Substitutions in a minibinder against Cytophaga 8-oxo-dGTP diphosphatase

The target, 8-oxo-dGTP diphosphatase from Cytophaga: MTDLPTIAVVCAVIKQQDSYFIAQRSAKMKMPLKWEFPGGKVEKGETNAQAIMREMKEEFDVNVEVIQEHPFYLHQYPNFILQLSPMEVEITSGKLTLKEHANYRWVAVKDLFTYDFSEGDVNIVKALNKRDKALNQ

The starting binder: MPRYEGIEELFKEYLEAFSEFLTDEQIDEAKDVYKESKKDADLVNESTAIKFIFEILYNIVDDIK

The predicted pose of the binder on its target:
Amino acid sequence: MTDLPTIAVVCAVIKQQDSYFIAQRSAKMKMPLKWEFPGGKVEKGETNAQAIMREMKEEFDVNVEVIQEHPFYLHQYPNFILQLSPMEVEITSGKLTLKEHANYRWVAVKDLFTYDFSEGDVNIVKALNKRDKALNQ
Amino acid sequence: MPRYEGIEELFKEYLEAFSEFLTDEQIDEAKDVYKESKKDADLVNESTAIKFIFEILYNIVDDIK
């Protein structure tokens, strides 16, 4: 049994006040119209921080600073593993612009589960709900 | 001159695994790159064949999350 190769991906967790940034995939994308924490593939030679900063600039025309990296999630496919690292970031400059996505929202954690998230991002929704419950107890 | 005889079946398996993340155009591109790059690849065993195939698909896949 050989070790499966890994594809590293990052996504942005952005909290402002009590709301999180989520974006809707366009009708042309795979998993059309699903909601997600936006991001993308970590390219050769990039750190996770570099990747999420590049993705946020490309997709939304904003600059971000990384606050912390969340624990990663693994999704195993037949011939490779997808490693998803949520990156908590803050927007430092720029105006949110939809360049590829259909829409975006700022959503309170209690309302995140009402959105139709891509399957790979559901664990992030769960983790944020647990974190915010712990903070309110 | 590949020495690993399973390379065609292995490529087929990897292409299927990635296919839900690839457009039809990207699938055609992967096949073309595989065909051309295989000519110069030193494919001595399964491990080197996997690395070769993965590099092709990794560089082509864009929307994977």

All structures and effects on binding here are computed, so they are informed guesses rather than measurements.

1. My read on Lys65Leu was a loss in predicted affinity. The binder's terminal lysine had formed salt bridges with target Glu36 and Asp121 and a hydrogen bond to the Phe37 backbone. Leucine lay against target Val9 and Leu84 but made none of those bonds, suggesting that this acidic site prefers a positive charge.

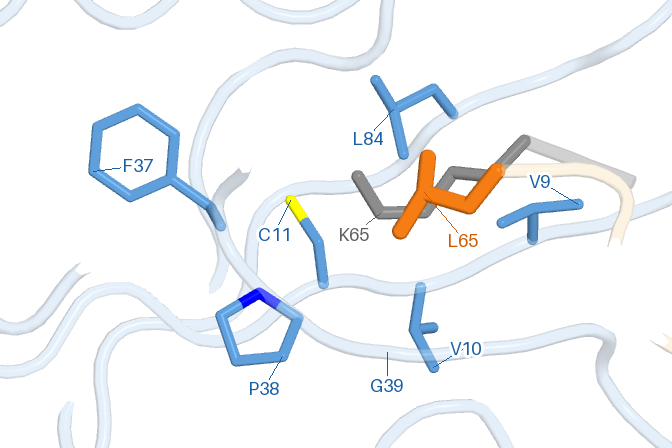
Lys65Leu, with the old side chain gray, the new one orange, and target residues including Val9, Phe37 and Leu84 blue. Each close-up shows one of several predicted models, with close polar atoms joined by dashes; some don't hold up in repeat predictions, and the text doesn't count them.

2. For the Tyr58Ala variant, predicted affinity rose. In helix 3, alanine gave up the ring's packing against target Lys41 and its hydrogen bond to Val42, but still touched Ile7. Binder Asn59 and Asp63 gained hydrogen bonds to target Lys41 and Lys30, respectively, so removing bulk may have let the nearby chain settle. This candidate became the parent sequence.

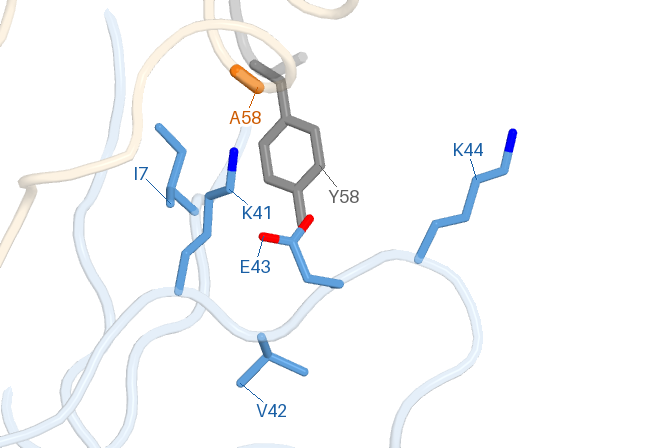
Tyr58Ala beside target Ile7, Lys41 and Val42.

3. When Tyr14Trp + Asp63Glu + Lys65Ala was applied, binding was expected to weaken greatly. Tryptophan touched target Pro5 and Asn79 without tyrosine's hydrogen bond, and glutamate preserved the salt bridge to target Arg25. Alanine lost both of the terminal lysine's salt bridges, a likely cost, though one not isolated here.

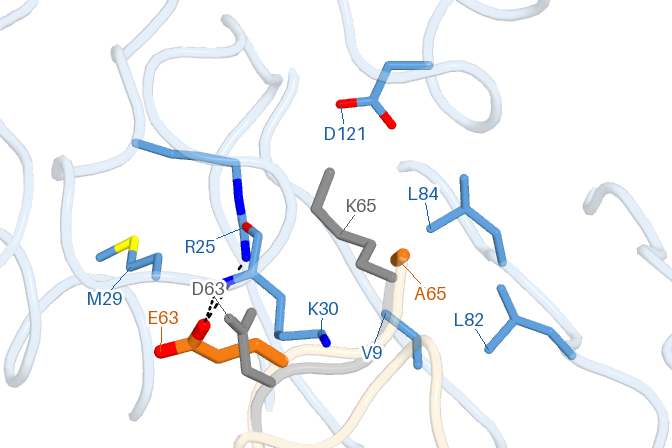
Lys65Ala and Asp63Glu near target Val9, Arg25 and Asp121.

4. The modelled interface after Leu22Met + Ile50Val + Ala58Tyr was far less stable. Contacts at binder positions 22 and 50 were unchanged. Tyrosine recovered its old contacts while binder Asn59 lost its bond to target Lys41, which fitted a preference for a small residue at 58 without clearing the other two substitutions.

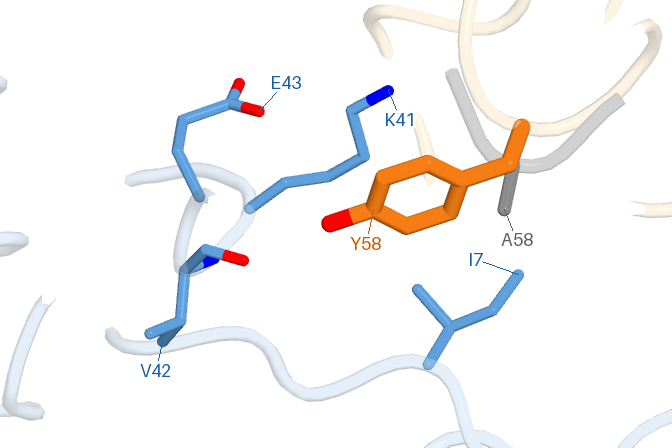
Ala58Tyr beside target Ile7, Lys41 and Val42.

5. I read Tyr14Ser + Leu22Val + Ile64Met as a large predicted loss in affinity. The candidate could not be placed reliably on the target. In the parent sequence, Tyr14 had rested against target Asn79, and Ile64 against the hydrophobic patch of target Ile7, Phe80 and Leu82. Either fit may have been disturbed.

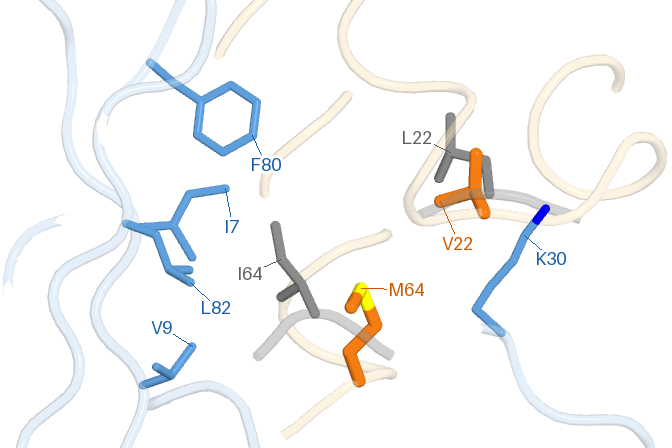
Ile64Met and Leu22Val, overlaid on the parent's pose, near target Ile7, Lys30 and Phe80.

6. For the Lys12Glu variant, computed affinity stayed about level. Neither residue at this helix 1 position made lasting contact with the target, which probably explained why reversing the charge mattered so little. The substitution was not kept.

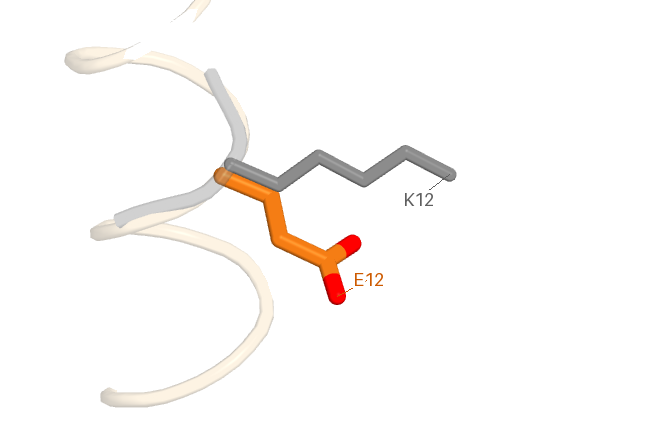
Lys12Glu, with no target residue close enough to draw.

7. With Glu20Asp + Phe21Pro + Leu22Lys + Glu55Ala applied, binding was predicted to weaken sharply, and no dependable arrangement of the complex emerged. Binder Phe21 had packed against target Tyr77 and Phe80. Proline removed that ring and tends to disrupt helices, making it a reasonable suspect among the four.

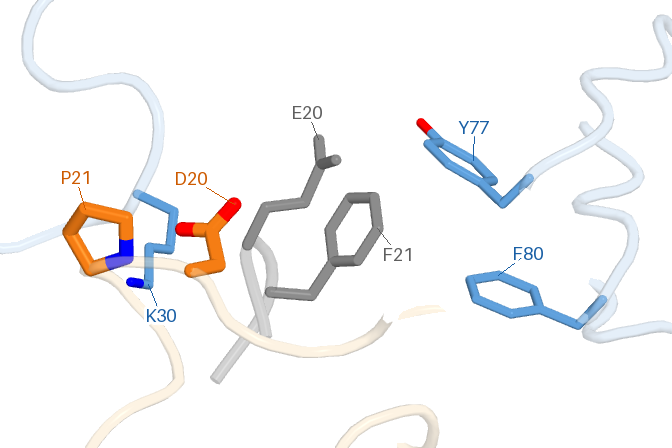
Phe21Pro and Glu20Asp, overlaid on the parent's pose, near target Lys30, Tyr77 and Phe80.

8. The interface after Ile50Phe was predicted to be much less stable. Isoleucine, in helix 3, had made no consistent contact with the target, whereas phenylalanine reached target Pro5. The contacts did not explain the loss, a reminder that touching more of the target need not help.

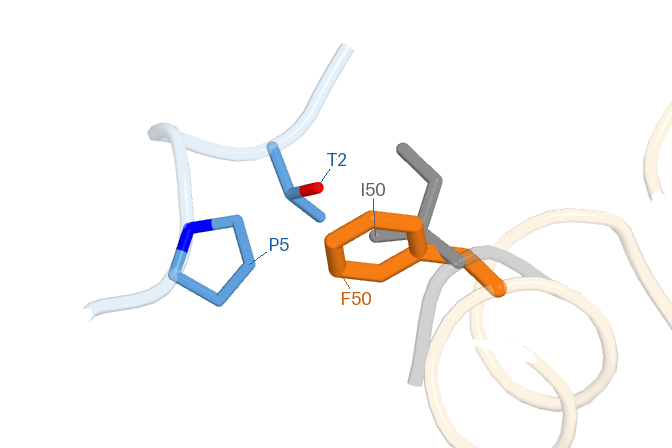
Ile50Phe near target Thr2 and Pro5.

9. My read on Glu20Gln was no real difference in predicted affinity. Both side chains only grazed target Lys30 and Tyr77 from helix 1, so the negative charge apparently contributed little. The parent sequence stood.

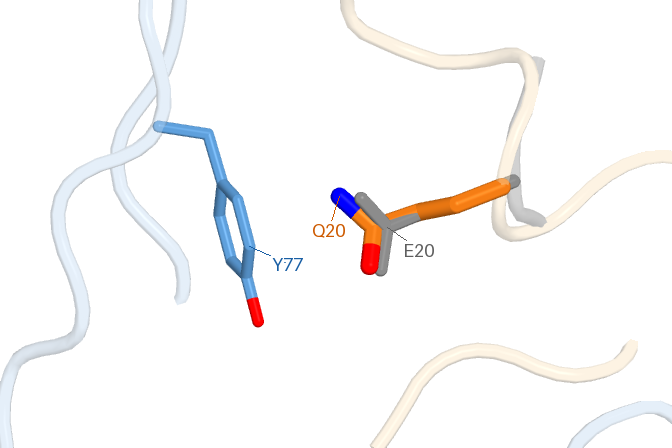
Glu20Gln beside target Tyr77.

10. For Ala17Glu + Glu20Asn + Phe54Tyr + Ile64Val, predicted affinity fell steeply. Glutamate added packing against target Tyr77 and Phe80, and tyrosine bonded to the target's Thr6 backbone, but the shorter valine no longer reached Phe80. A charge pressed against aromatic rings, or thinner hydrophobic packing, could have outweighed the additions.

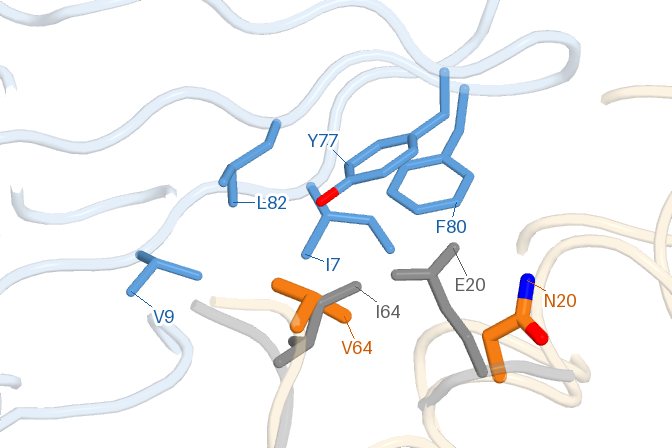
Ile64Val and Glu20Asn near target Ile7, Tyr77, Phe80 and Leu82.

11. When Tyr14Phe + Ala17Thr + Ile50Phe was applied, binding was expected to strengthen. Binder Phe14 still leaned on target Asn79 without tyrosine's hydrogen bond, while Thr17 made its own bond to Asn79 and packed against target Tyr77 and Phe80. Binder Phe50 touched target Pro5 and Asn79, and binder Phe54 gained target Phe80. Since Ile50Phe alone had fared badly, its effect may have depended on its partners, or they may have outweighed it. All three entered the parent sequence.

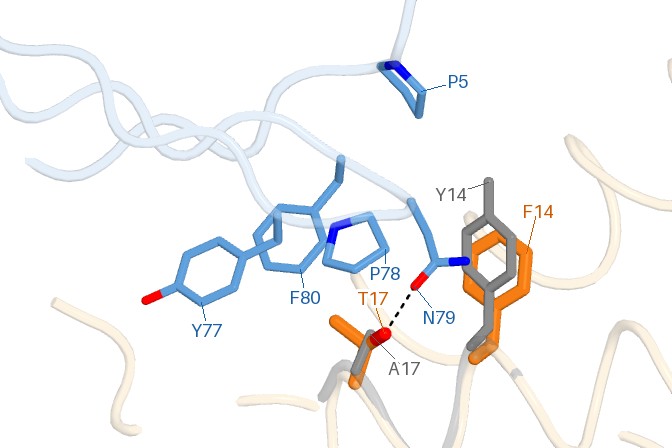
Ala17Thr and Tyr14Phe beside target Tyr77, Asn79 and Phe80.

12. The modelled interface after Pro2Lys + Glu20Gln + Val44Pro + Asn59Asp was more stable. Binder loop positions 2 and 44 made no lasting target contact, Gln20 remained peripheral, and Asp59 kept the backbone hydrogen bond to target Lys41. Aspartate might have attracted that lysine, or proline stiffened its loop, but the unchanged contacts offered no explanation. All four were carried forward.

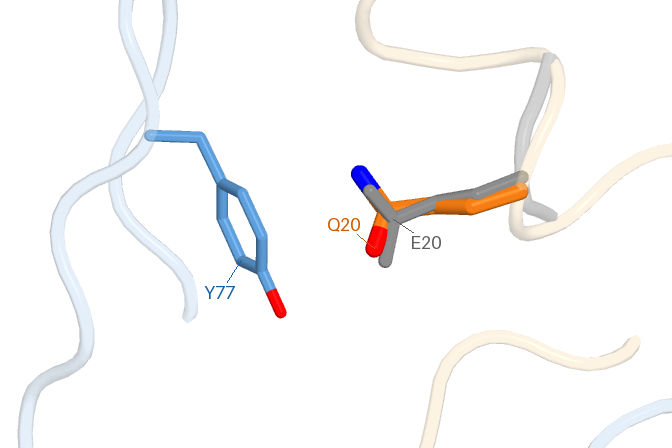
Glu20Gln near target Tyr77.

13. I took Phe14Arg + Phe54Met + Ile64Met as a large loss in predicted affinity, with no trustworthy placement on the target. Binder Phe54 and Ile64 had both covered target Ile7 and Phe80, and binder Phe14 had met target Asn79. More flexible side chains may have failed to reproduce those shapes.

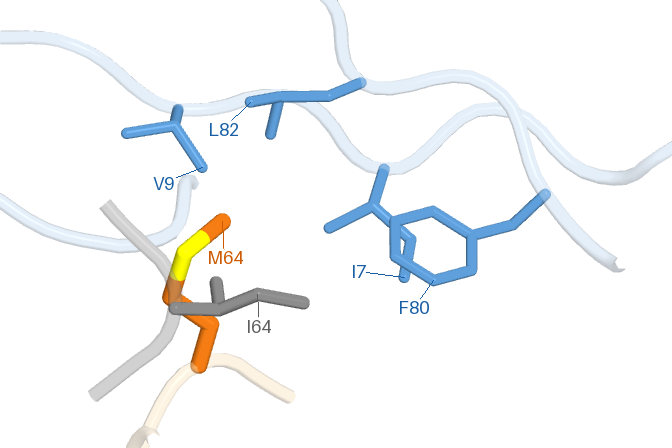
Ile64Met among target Ile7, Val9, Phe80 and Leu82.

14. For the Phe14Leu variant, computed affinity dropped sharply. Leucine still touched target Asn79, but binder Thr17, one helical turn away, lost its packing against target Tyr77 and Asn79. The phenyl ring therefore seemed to support its neighbor in a way that hydrophobicity alone could not.

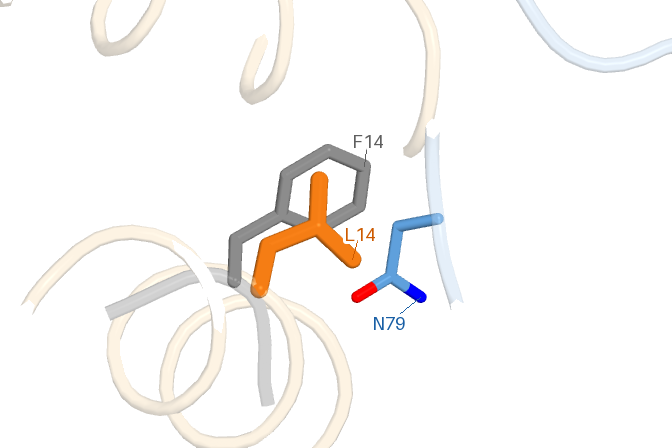
Phe14Leu beside target Asn79.

15. Once Phe14Ala + Phe54Tyr + Asp63Lys + Lys65Leu was applied, binding was predicted to weaken greatly, and the binder's position became uncertain. The candidate removed the ring at 14, put a positive charge where Asp63 had paired with target Arg25, and left target Glu36 and Asp121 without their lysine partner. Any of these could have contributed.

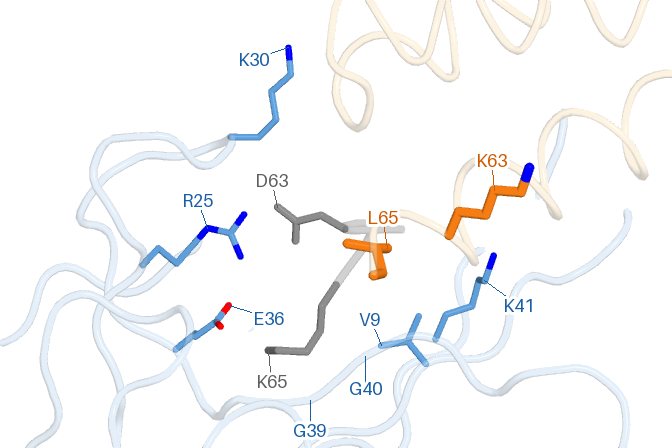
Lys65Leu and Asp63Lys, overlaid on the parent's pose, near target Arg25, Lys30 and Glu36.

16. The interface after Ser47Glu was predicted to be about as stable as before. The longer side chain in helix 3 rested against target Met1, while binder Ser19 lost a backbone hydrogen bond to target Lys30. These changes were perhaps minor or offsetting, and the substitution was not adopted.

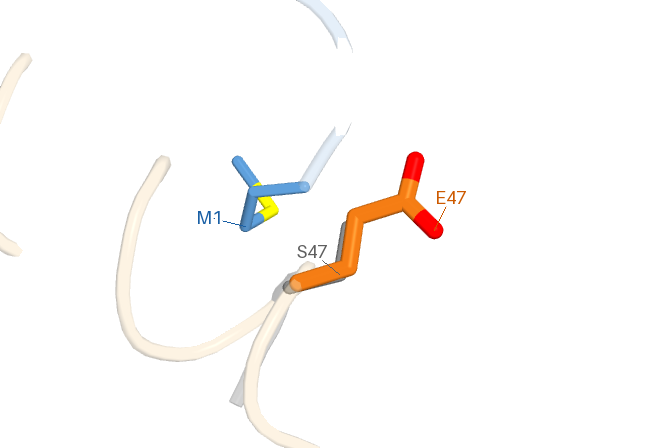
Ser47Glu beside target Met1.

17. My read on Lys12Glu, now in the updated parent sequence, was no real change in expected affinity. The position again had no persistent target contact, and lysine stayed.

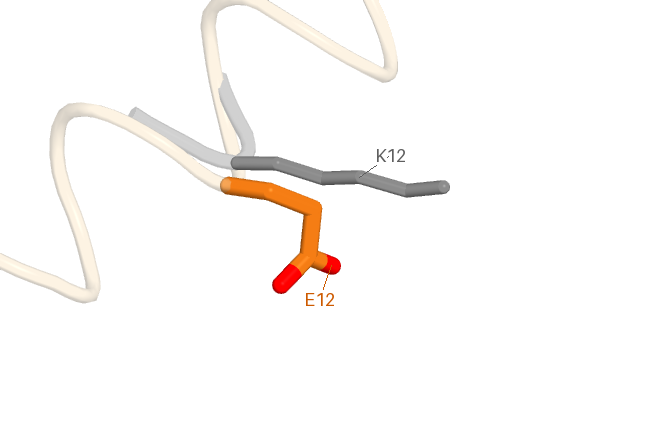
Lys12Glu, with no target residue within drawing range.

18. For Glu46Trp + Thr48Val + Phe50Ile + Glu55Tyr, predicted affinity fell far, and no reliable complex emerged. Of these helix 3 residues, only Phe50 had made substantial contact, with target Met1, Pro5 and Asn79. Losing its ring may have mattered, but earlier parents had tolerated isoleucine there, so the other substitutions were also suspects.

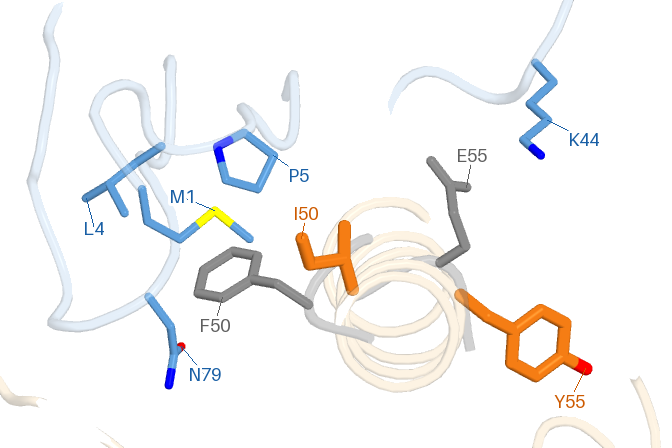
Phe50Ile and Glu55Tyr, overlaid on the parent's pose, near target Met1, Pro5, Lys44 and Asn79.

19. When Phe21Met + Glu46Met + Phe50Tyr + Phe54Tyr was applied, binding was expected to weaken severely, and the new contacts could not be established. Methionine removed the ring that had met target Tyr77 and Phe80, while the tyrosines added hydroxyls to rings that had packed around target Pro5. Burying polar groups may have been costly, though no single cause was isolated.

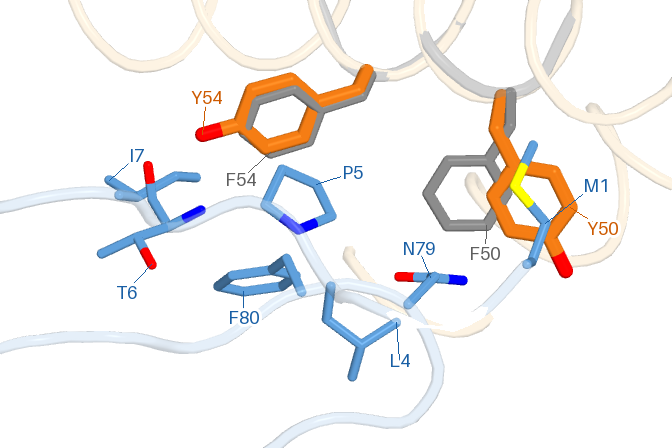
Phe54Tyr and Phe50Tyr, overlaid on the parent's pose, near target Pro5, Ile7, Asn79 and Phe80.

The best design was candidate 12, predicted to bind far better than the start. It carried Pro2Lys + Tyr14Phe + Ala17Thr + Glu20Gln + Val44Pro + Ile50Phe + Tyr58Ala + Asn59Asp.

Its sequence: MKRYEGIEELFKEFLETFSQFLTDEQIDEAKDVYKESKKDADLPNESTAFKFIFEILADIVDDIK

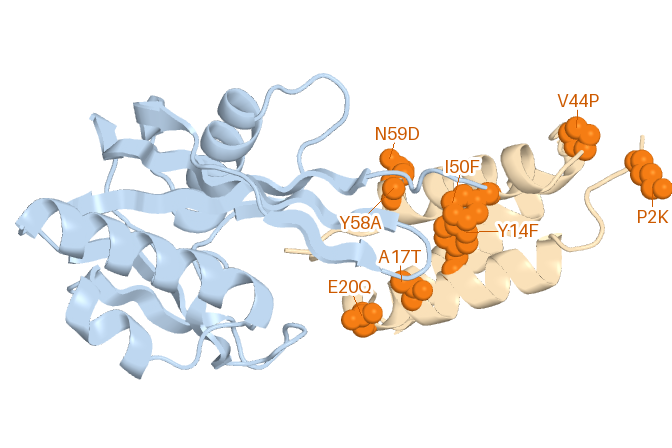
The final complex, with the target pale blue, the binder pale orange, and side chains that differ from the start as orange spheres.

The predictions favored a binder that covered target Pro5, Ile7, Tyr77, Phe80 and Leu82 with hydrophobic side chains, here Phe18, Phe21, Phe54 and Ile64. Around target Asn79, they favored binder Phe14, a small hydrogen-bonding Thr17 and Phe50 as a set. They preferred alanine to tyrosine at binder position 58, where the neighboring backbone bonded to target Lys41. In the tail, the favored designs kept complementary charges, with binder Asp63 facing target Arg25 and binder Lys65 reaching target Glu36 and Asp121.

The charge changes tried singly at binder positions 12, 20 and 47 made little predicted difference. The clearest things to avoid were leucine at 14 or 65, and Phe50 without its accompanying substitutions. Candidates that altered Phe21, Phe54 or Ile64 also fared much worse, though always alongside other changes, so the case for preserving each was less direct.